# Fitting a nanobody to a charged helix

The site on this DUF4160 domain-containing protein from Sphingomonadales mixes charged and hydrophobic side chains along a helix. A binder has to cover the greasy surface without leaving buried charges short of partners. All structures and binding changes here are computational predictions, not experimental observations.

Target: MPVVFVDRGWRFHFYSNEGDPREPIHVHVAKRGIGDAKLWLYPEVTLADNHGLDARALRWIIEQVSLRRPEITSAWHEHFGTRDER

Starting nanobody: EVQLVESGGGLVKPGGSLRLSCAASGFTISEDTIAWFRQAPGKEREFVSAISLLGDLIYADSVKGRFTISRDNAKNSLYLQMNSLRAEDTAVYYCARLSQRITGYNEYYRFYWGQGTLVTVSS

Structure prediction before any mutation:
Amino acid sequence: MPVVFVDRGWRFHFYSNEGDPREPIHVHVAKRGIGDAKLWLYPEVTLADNHGLDARALRWIIEQVSLRRPEITSAWHEHFGTRDER
Amino acid sequence: EVQLVESGGGLVKPGGSLRLSCAASGFTISEDTIAWFRQAPGKEREFVSAISLLGDLIYADSVKGRFTISRDNAKNSLYLQMNSLRAEDTAVYYCARLSQRITGYNEYYRFYWGQGTLVTVSS
């Protein structure tokens, strides 16, 4: 489970064994005991899936992913690009 | 209507300091996420620092301990104090406003950018 960064107990990460690099670029965000979400990065940072998070948490999460979108994008390509043949 | 005007860039030697300013108009700086980004020649624009909607100060790892973000709500202005500057800090620095949009199923942030101010760190 590659972690891109952690902030205030929220882990922003990928699943390495998801088995589908063909999905559009996305990030998973989770906090123990609170919940988790999946976010698409393009064309805008938007919610794909939500388990247990309220509107305030989601707003903050979308803000963080939006601010760090280049960093997350680079990490995605570094991680999943090593699995692609070309 | 919405304007962000950066200033304070210049040429500085490694180890030096600069203070950047961003004067905002057309919105109240304390009501949106406000941030600094930078773009070095031939590279993508990257996050430097922000003041979150909740008031938290956020820094990219590469600048933690060296840069300090602040704002003055009375002057509707954002600042970046840059200390211990290095050659790799050379870039055009942009002030950015992140304005939240909510439409039906979509909640996202729209970016508004200033024109940028050049910081050159060179011997």
């Amino acid at each position: 489970m590659p972690v891109v960064f952690v902030d205030r107990g929220w882990r922003f990460h990928f699943y390495s064994n998801e088995g589908d690099p063909r999905e559009p670029i996305h990030v998973h965000v989770a906090k123990r005991g609170i919940g988790d979400a999946k976010l698409w990065l393009y064309p805008e940072v938007t919610l794909a899936d939500n388990h247990g998070l309220d509107a305030r948490a989601l707003r903050w999460i979308i803000e963080q992913v939006s601010l760090r979108r280049p960093e997350i994008t680079s990490a995605w390509h570094e991680h999943f690009g090593t699995r692609d043949e070309r | 209507e919405v304007q962000l005007v950066e200033s304070g860039g210049g040429l500085v030697k490694p180890g030096g300091s600069l203070r950047l300013s961003c004067a905002a108009s057309g919105f109240t700086i304390s009501e949106d996420t406000i941030a600094w980004f930078r773009q070095a020649p031939g590279k993508e624009r990257e996050f430097v620092s922000a003041i979150s909607l909740l008031g938290d100060l956020i820094y990219a790892d590469s600048v933690k301990g060296r840069f300090t973000i602040s704002r003055d709500n009375a002057k509707n202005s954002l600042y970046l104090q840059m200390n211990s500057l290095r050659a790799e800090d050379t870039a055009v620095y942009y002030c950015a406003r992140l304005s939240q949009r909510i439409t039906g199923y979509n909640e996202y942030y729209r970016f508004y950018w200033g024109q940028g101010t050049l910081v050159t760190v060179s011997s």

Numbering is sequential along each chain, not an antibody scheme. Initially, binder F37, F47, A50 and L98 surround target L67, while binder T33, S52 and the L53 backbone hydrogen-bond to target E63. The starting design is the first lead.

## The helix face: target R59, E63 and L67

The first design changes S to H at position 52, and its predicted grip loosens greatly. In CDR2, serine hydrogen-bonds to target E63. With histidine the binder cannot be placed reliably, perhaps because the ring needs too much room.

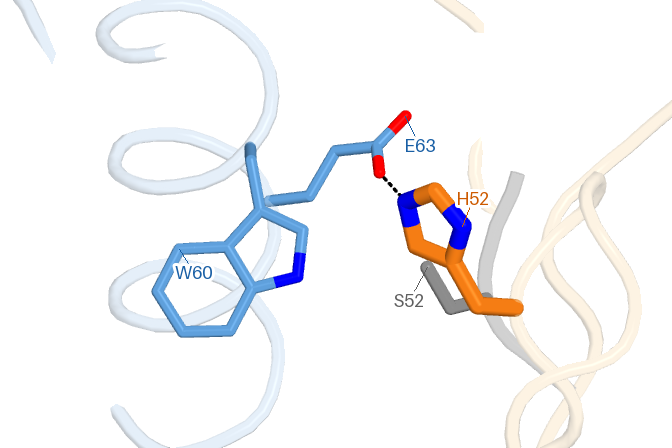
S to H at position 52, with the old side chain gray, the new one orange, and target W60 and E63 blue. Only one of the repeated predictions is pictured each time, with dashes for its possible hydrogen bonds; the text follows the consensus of the predictions, so the two can differ.

According to the prediction, E to D at position 107 binds about as well as the current lead, which stays. The shorter CDR3 side chain gives up a salt bridge to target R59 and only grazes target V45, T46 and I62. That bridge may be worth little.

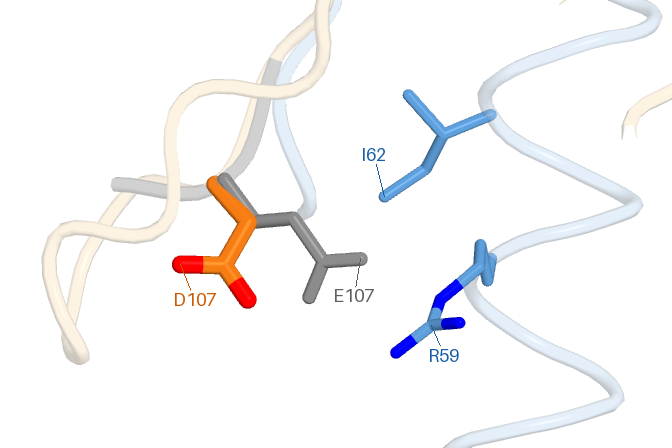
E to D at position 107, with target R59 and I62.

L to F at position 98 makes a far worse predicted binder. Leucine rests against target L67, whereas phenylalanine leaves the binding mode uncertain. A rigid ring may fit poorly here despite being hydrophobic.

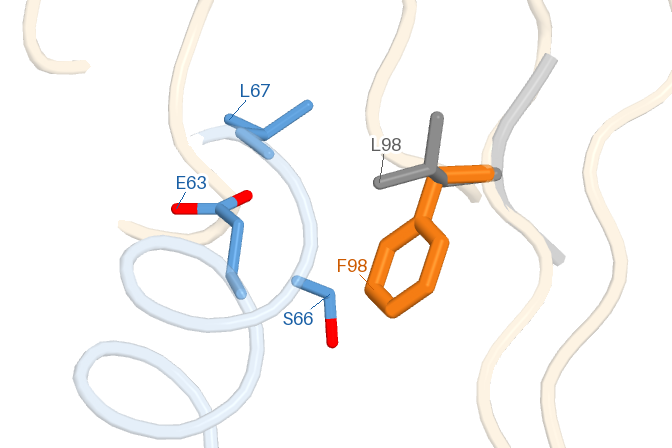
L to F at position 98, with target E63, S66 and L67.

After Y to F at position 59 and Y to K at position 109, modelled binding is much weaker. Binder Y59 only brushes target R68, but binder Y109 covers target I62 and E63 and hydrogen-bonds to the target R59 backbone. Losing that ring is a plausible cause, though the mutations are not separated and no dependable structure emerges.

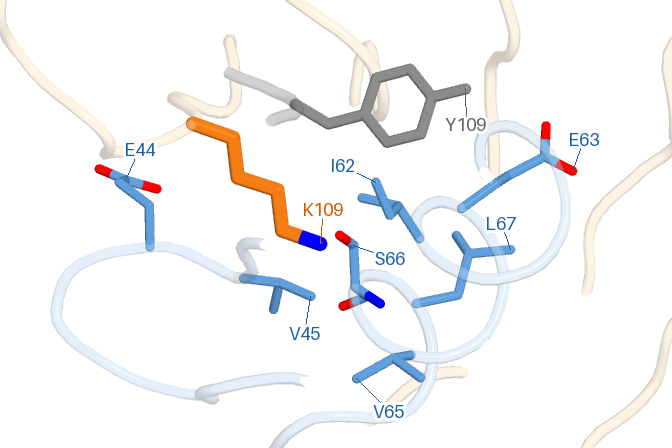
Y to K at position 109, laid onto the earlier design's pose, with target residues including I62, E63 and S66.

Pairing T to I at position 33 with Y to H at position 108 seems, in the model, to hurt badly. Isoleucine lacks the hydroxyl that bonds to target E63, and histidine offers target E44 a smaller ring. With the binder's placement unresolved, either could be responsible.

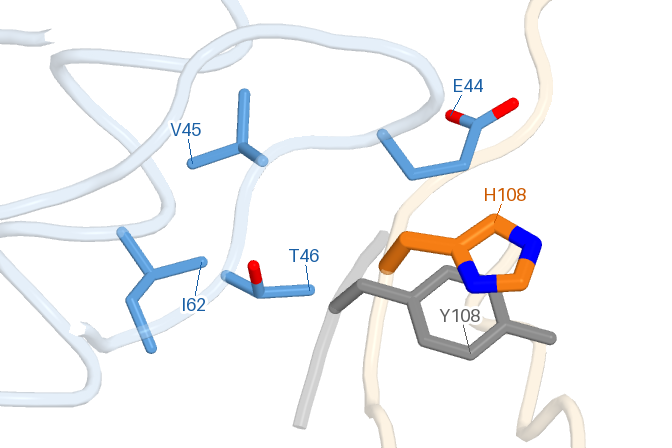
Y to H at position 108, with target E44, V45, T46 and I62.

## CDR3 along target R59, I62 and S66

The next design changes E to M at position 107, and the predicted grip tightens greatly. The salt bridge gives way to packing against target R59 and I62. Arginine has a hydrocarbon stem beneath its charge, and flexible methionine probably covers both that stem and the isoleucine without the cost of dehydrating a carboxylate. This becomes the current lead.

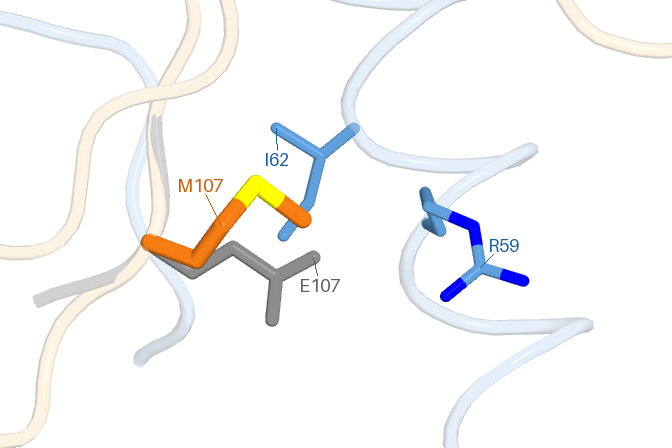
E to M at position 107, with target R59 and I62.

F to V at position 111 is predicted to bind far worse than the current lead. Phenylalanine lies against target S66, while valine, apparently too short, keeps no consistent contact. New contacts from binder Y108 to target T46 and binder Y109 to target S66 do not compensate.

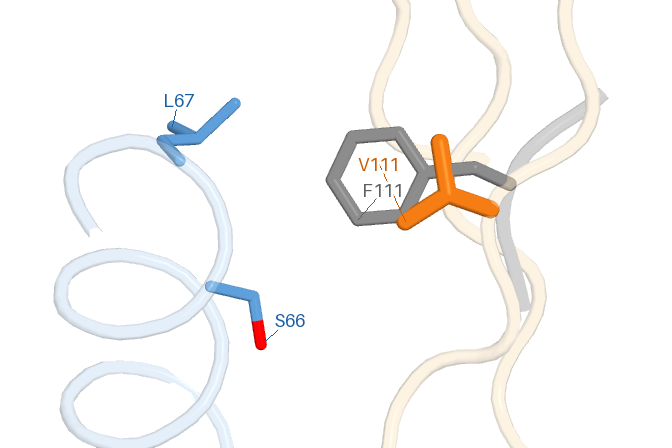
F to V at position 111, with target S66 and L67.

S to N at position 52 with Y to F at position 109 gives a better predicted binder, and both carry forward. In the preceding lead, binder S52 only skims target E63; asparagine makes a hydrogen bond to it. Binder F109 loses tyrosine's backbone bond but lies across target R59, I62 and E63. Elsewhere, binder Q100 gains a hydrogen bond to target R59, and binder L53 loses its bond to target E63. Neither mutation can take the credit alone.

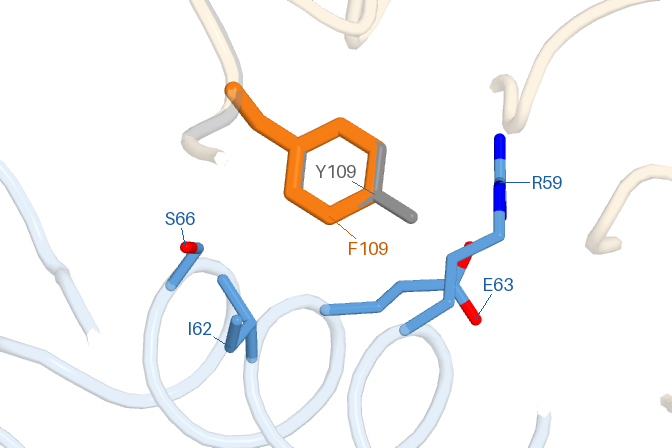
Y to F at position 109, with target R59, I62, E63 and S66.

## The flanks: target D7, R8 and E44

After I to Y at position 58 and Y to W at position 108, computed binding is stronger, making this the current lead. Where isoleucine makes only glancing contacts, binder Y58 settles against target D7, R8, W60 and Q64 and hydrogen-bonds to that tryptophan. Binder W108 keeps the contact with target E44. Binder A50 loses its contact with target L67, and binder D56 its salt bridge to target R8. Tyrosine's reach and polar tip may explain the gain, but the tryptophan mutation could contribute.

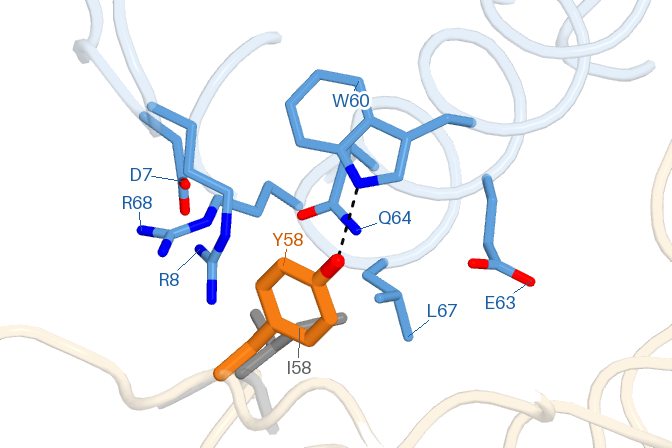
I to Y at position 58, with target residues including D7, R8, W60 and Q64.

## Around target I62 and E63

Combining T to P at position 33 with F to L at position 109 is predicted to hurt severely. Proline still touches target E63 but cannot hydrogen-bond to it. Leucine keeps target I62 and E63 but loses R59. Either loss could matter.

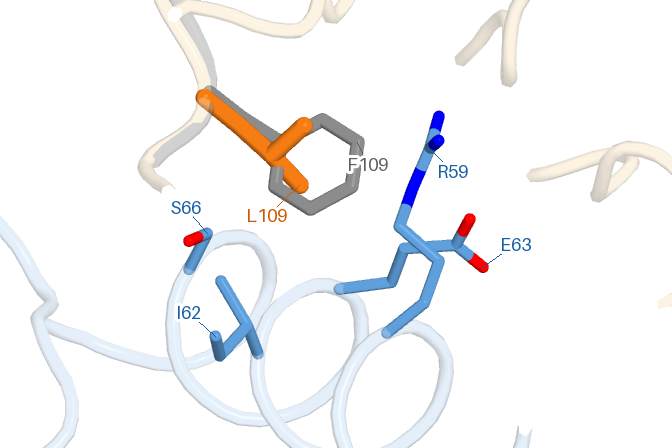
F to L at position 109, with target R59, I62, E63 and S66.

Changing F to N at position 109 loosens the modelled grip. The small amide makes only faint contact with target E44, I62 and S66, and binder Y58 loses its packing against target W60. This suggests that position 109 needs a ring's broad surface.

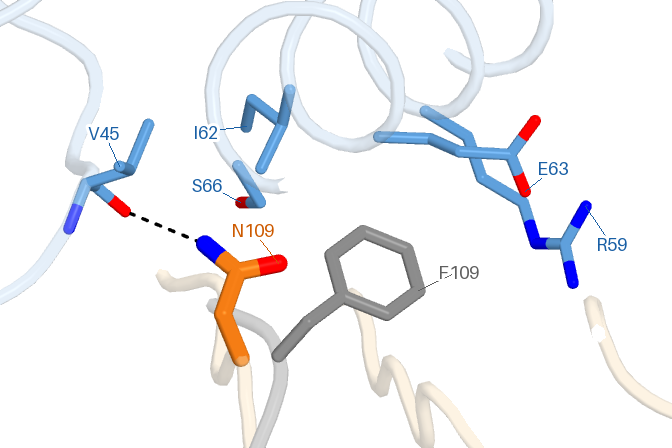
F to N at position 109, with target residues including R59, I62 and E63.

According to the prediction, T to Y at position 33 with M to V at position 107 binds far worse. No trustworthy arrangement emerges. Tyrosine may crowd target E63 where threonine bonds to it, and valine may fall short of target R59 and I62.

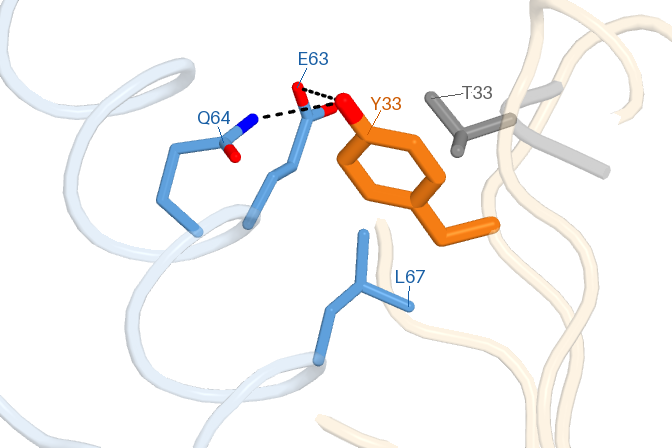
T to Y at position 33, with target E63, Q64 and L67.

N to I at position 106 with M to Y at position 107 yields a worse predicted binder. Binder residue 106 contacts target T46 either way. Tyrosine, however, trades methionine's fit against target R59 and I62 for light contact with target V45, T46 and I62, making it the likelier cause.

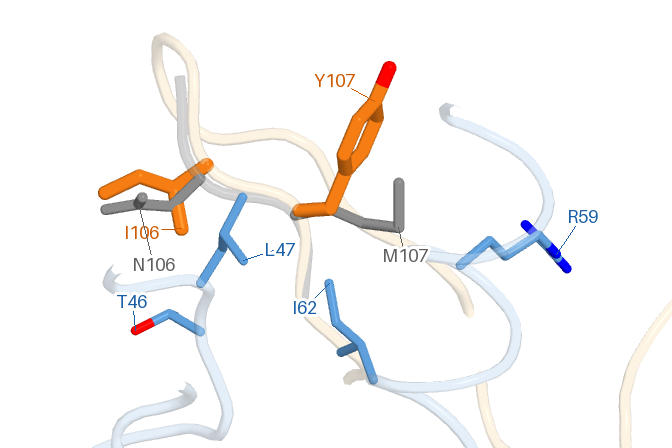
M to Y at position 107 and N to I at position 106, with target T46, L47, R59 and I62.

## Target L67 and the surrounding arginines

After A to E at position 35, expected binding is much weaker. Alanine sits at the fringe of target L67, and glutamate leaves the complex poorly defined. A larger, charged group probably suits this hydrophobic spot badly.

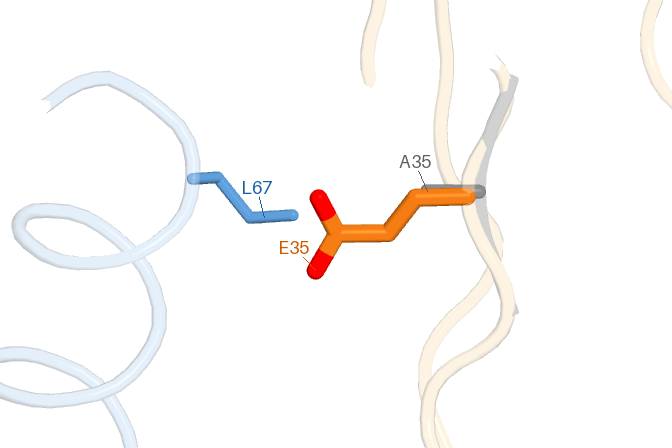
A to E at position 35, laid onto the earlier design's pose, with target L67.

L to N at position 57 with L to W at position 98 seems, in the model, to hurt greatly. Binder residue 57 loses its backbone hydrogen bond to target R8. Tryptophan leaves target L67 for I62, E63 and S66, hydrogen-bonding to the serine, and the nanobody shifts. Binder N52 gains a bond to target E63, but binder Y58 and F109 lose packing against target W60 and E63, respectively. The new contacts apparently come at the expense of the existing fit.

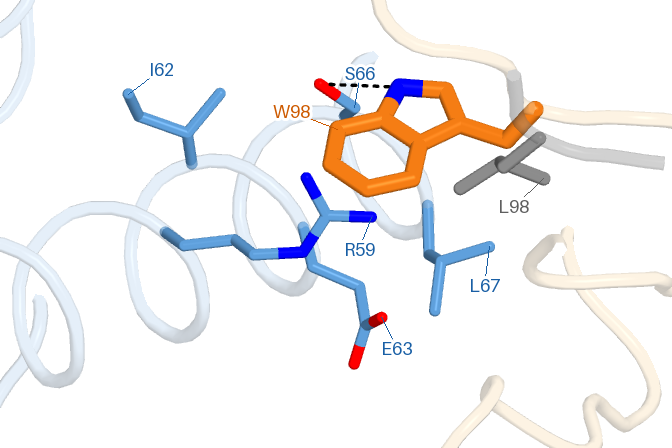
L to W at position 98, with target R59, I62, E63, S66 and L67.

Changing Y to Q at position 59 and M to E at position 107 loosens the predicted grip. Binder residue 59 remains marginal beside target R68, and glutamate contacts target R59 and I62 as methionine does. The contacts alone do not explain the drop, though it agrees with the earlier preference for methionine.

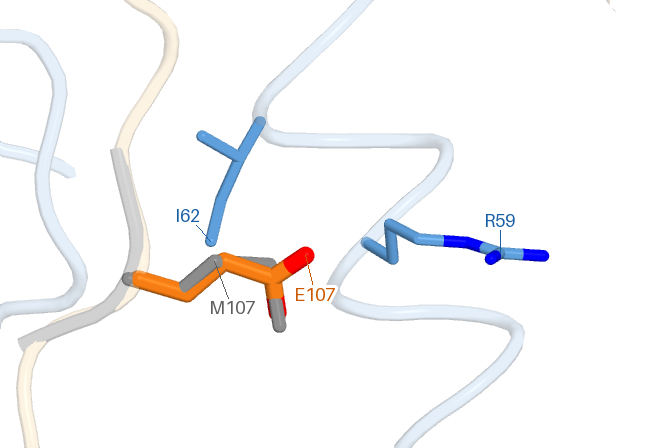
M to E at position 107, with target R59 and I62.

## The whole interface

The best design carries S to N at position 52, I to Y at 58, E to M at 107, Y to W at 108 and Y to F at 109. It is predicted to bind far better than the start, with a confidently modelled interface.

Final nanobody: EVQLVESGGGLVKPGGSLRLSCAASGFTISEDTIAWFRQAPGKEREFVSAINLLGDLYYADSVKGRFTISRDNAKNSLYLQMNSLRAEDTAVYYCARLSQRITGYNMWFRFYWGQGTLVTVSS

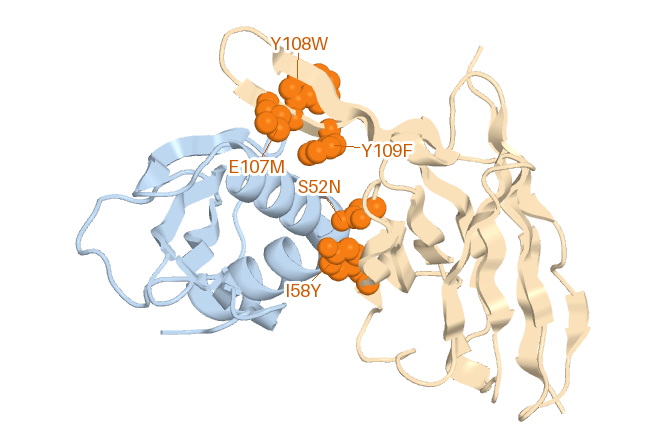
The final complex, with the target pale blue, the binder pale orange and the side chains that differ from the start as orange spheres.

The predictions favor hydrophobic cover for this helix, even over its charged residues. On the binder, that means flexible methionine at 107 against target R59 and I62, aromatic rings at 109 and 111, and F37, F47 and L98 around target L67. Binder T33 and Q100 supply hydrogen bonds to target E63 and R59. On the flanks, binder Y58 and W108 are favored as a pair, and the binder L57 backbone holds target R8.

The predictions argue against rings at binder positions 52 and 98, glutamate at 35, acids at 107 and smaller side chains at 109 or 111. Replacing binder T33 also looks risky, although that evidence comes only from paired mutations.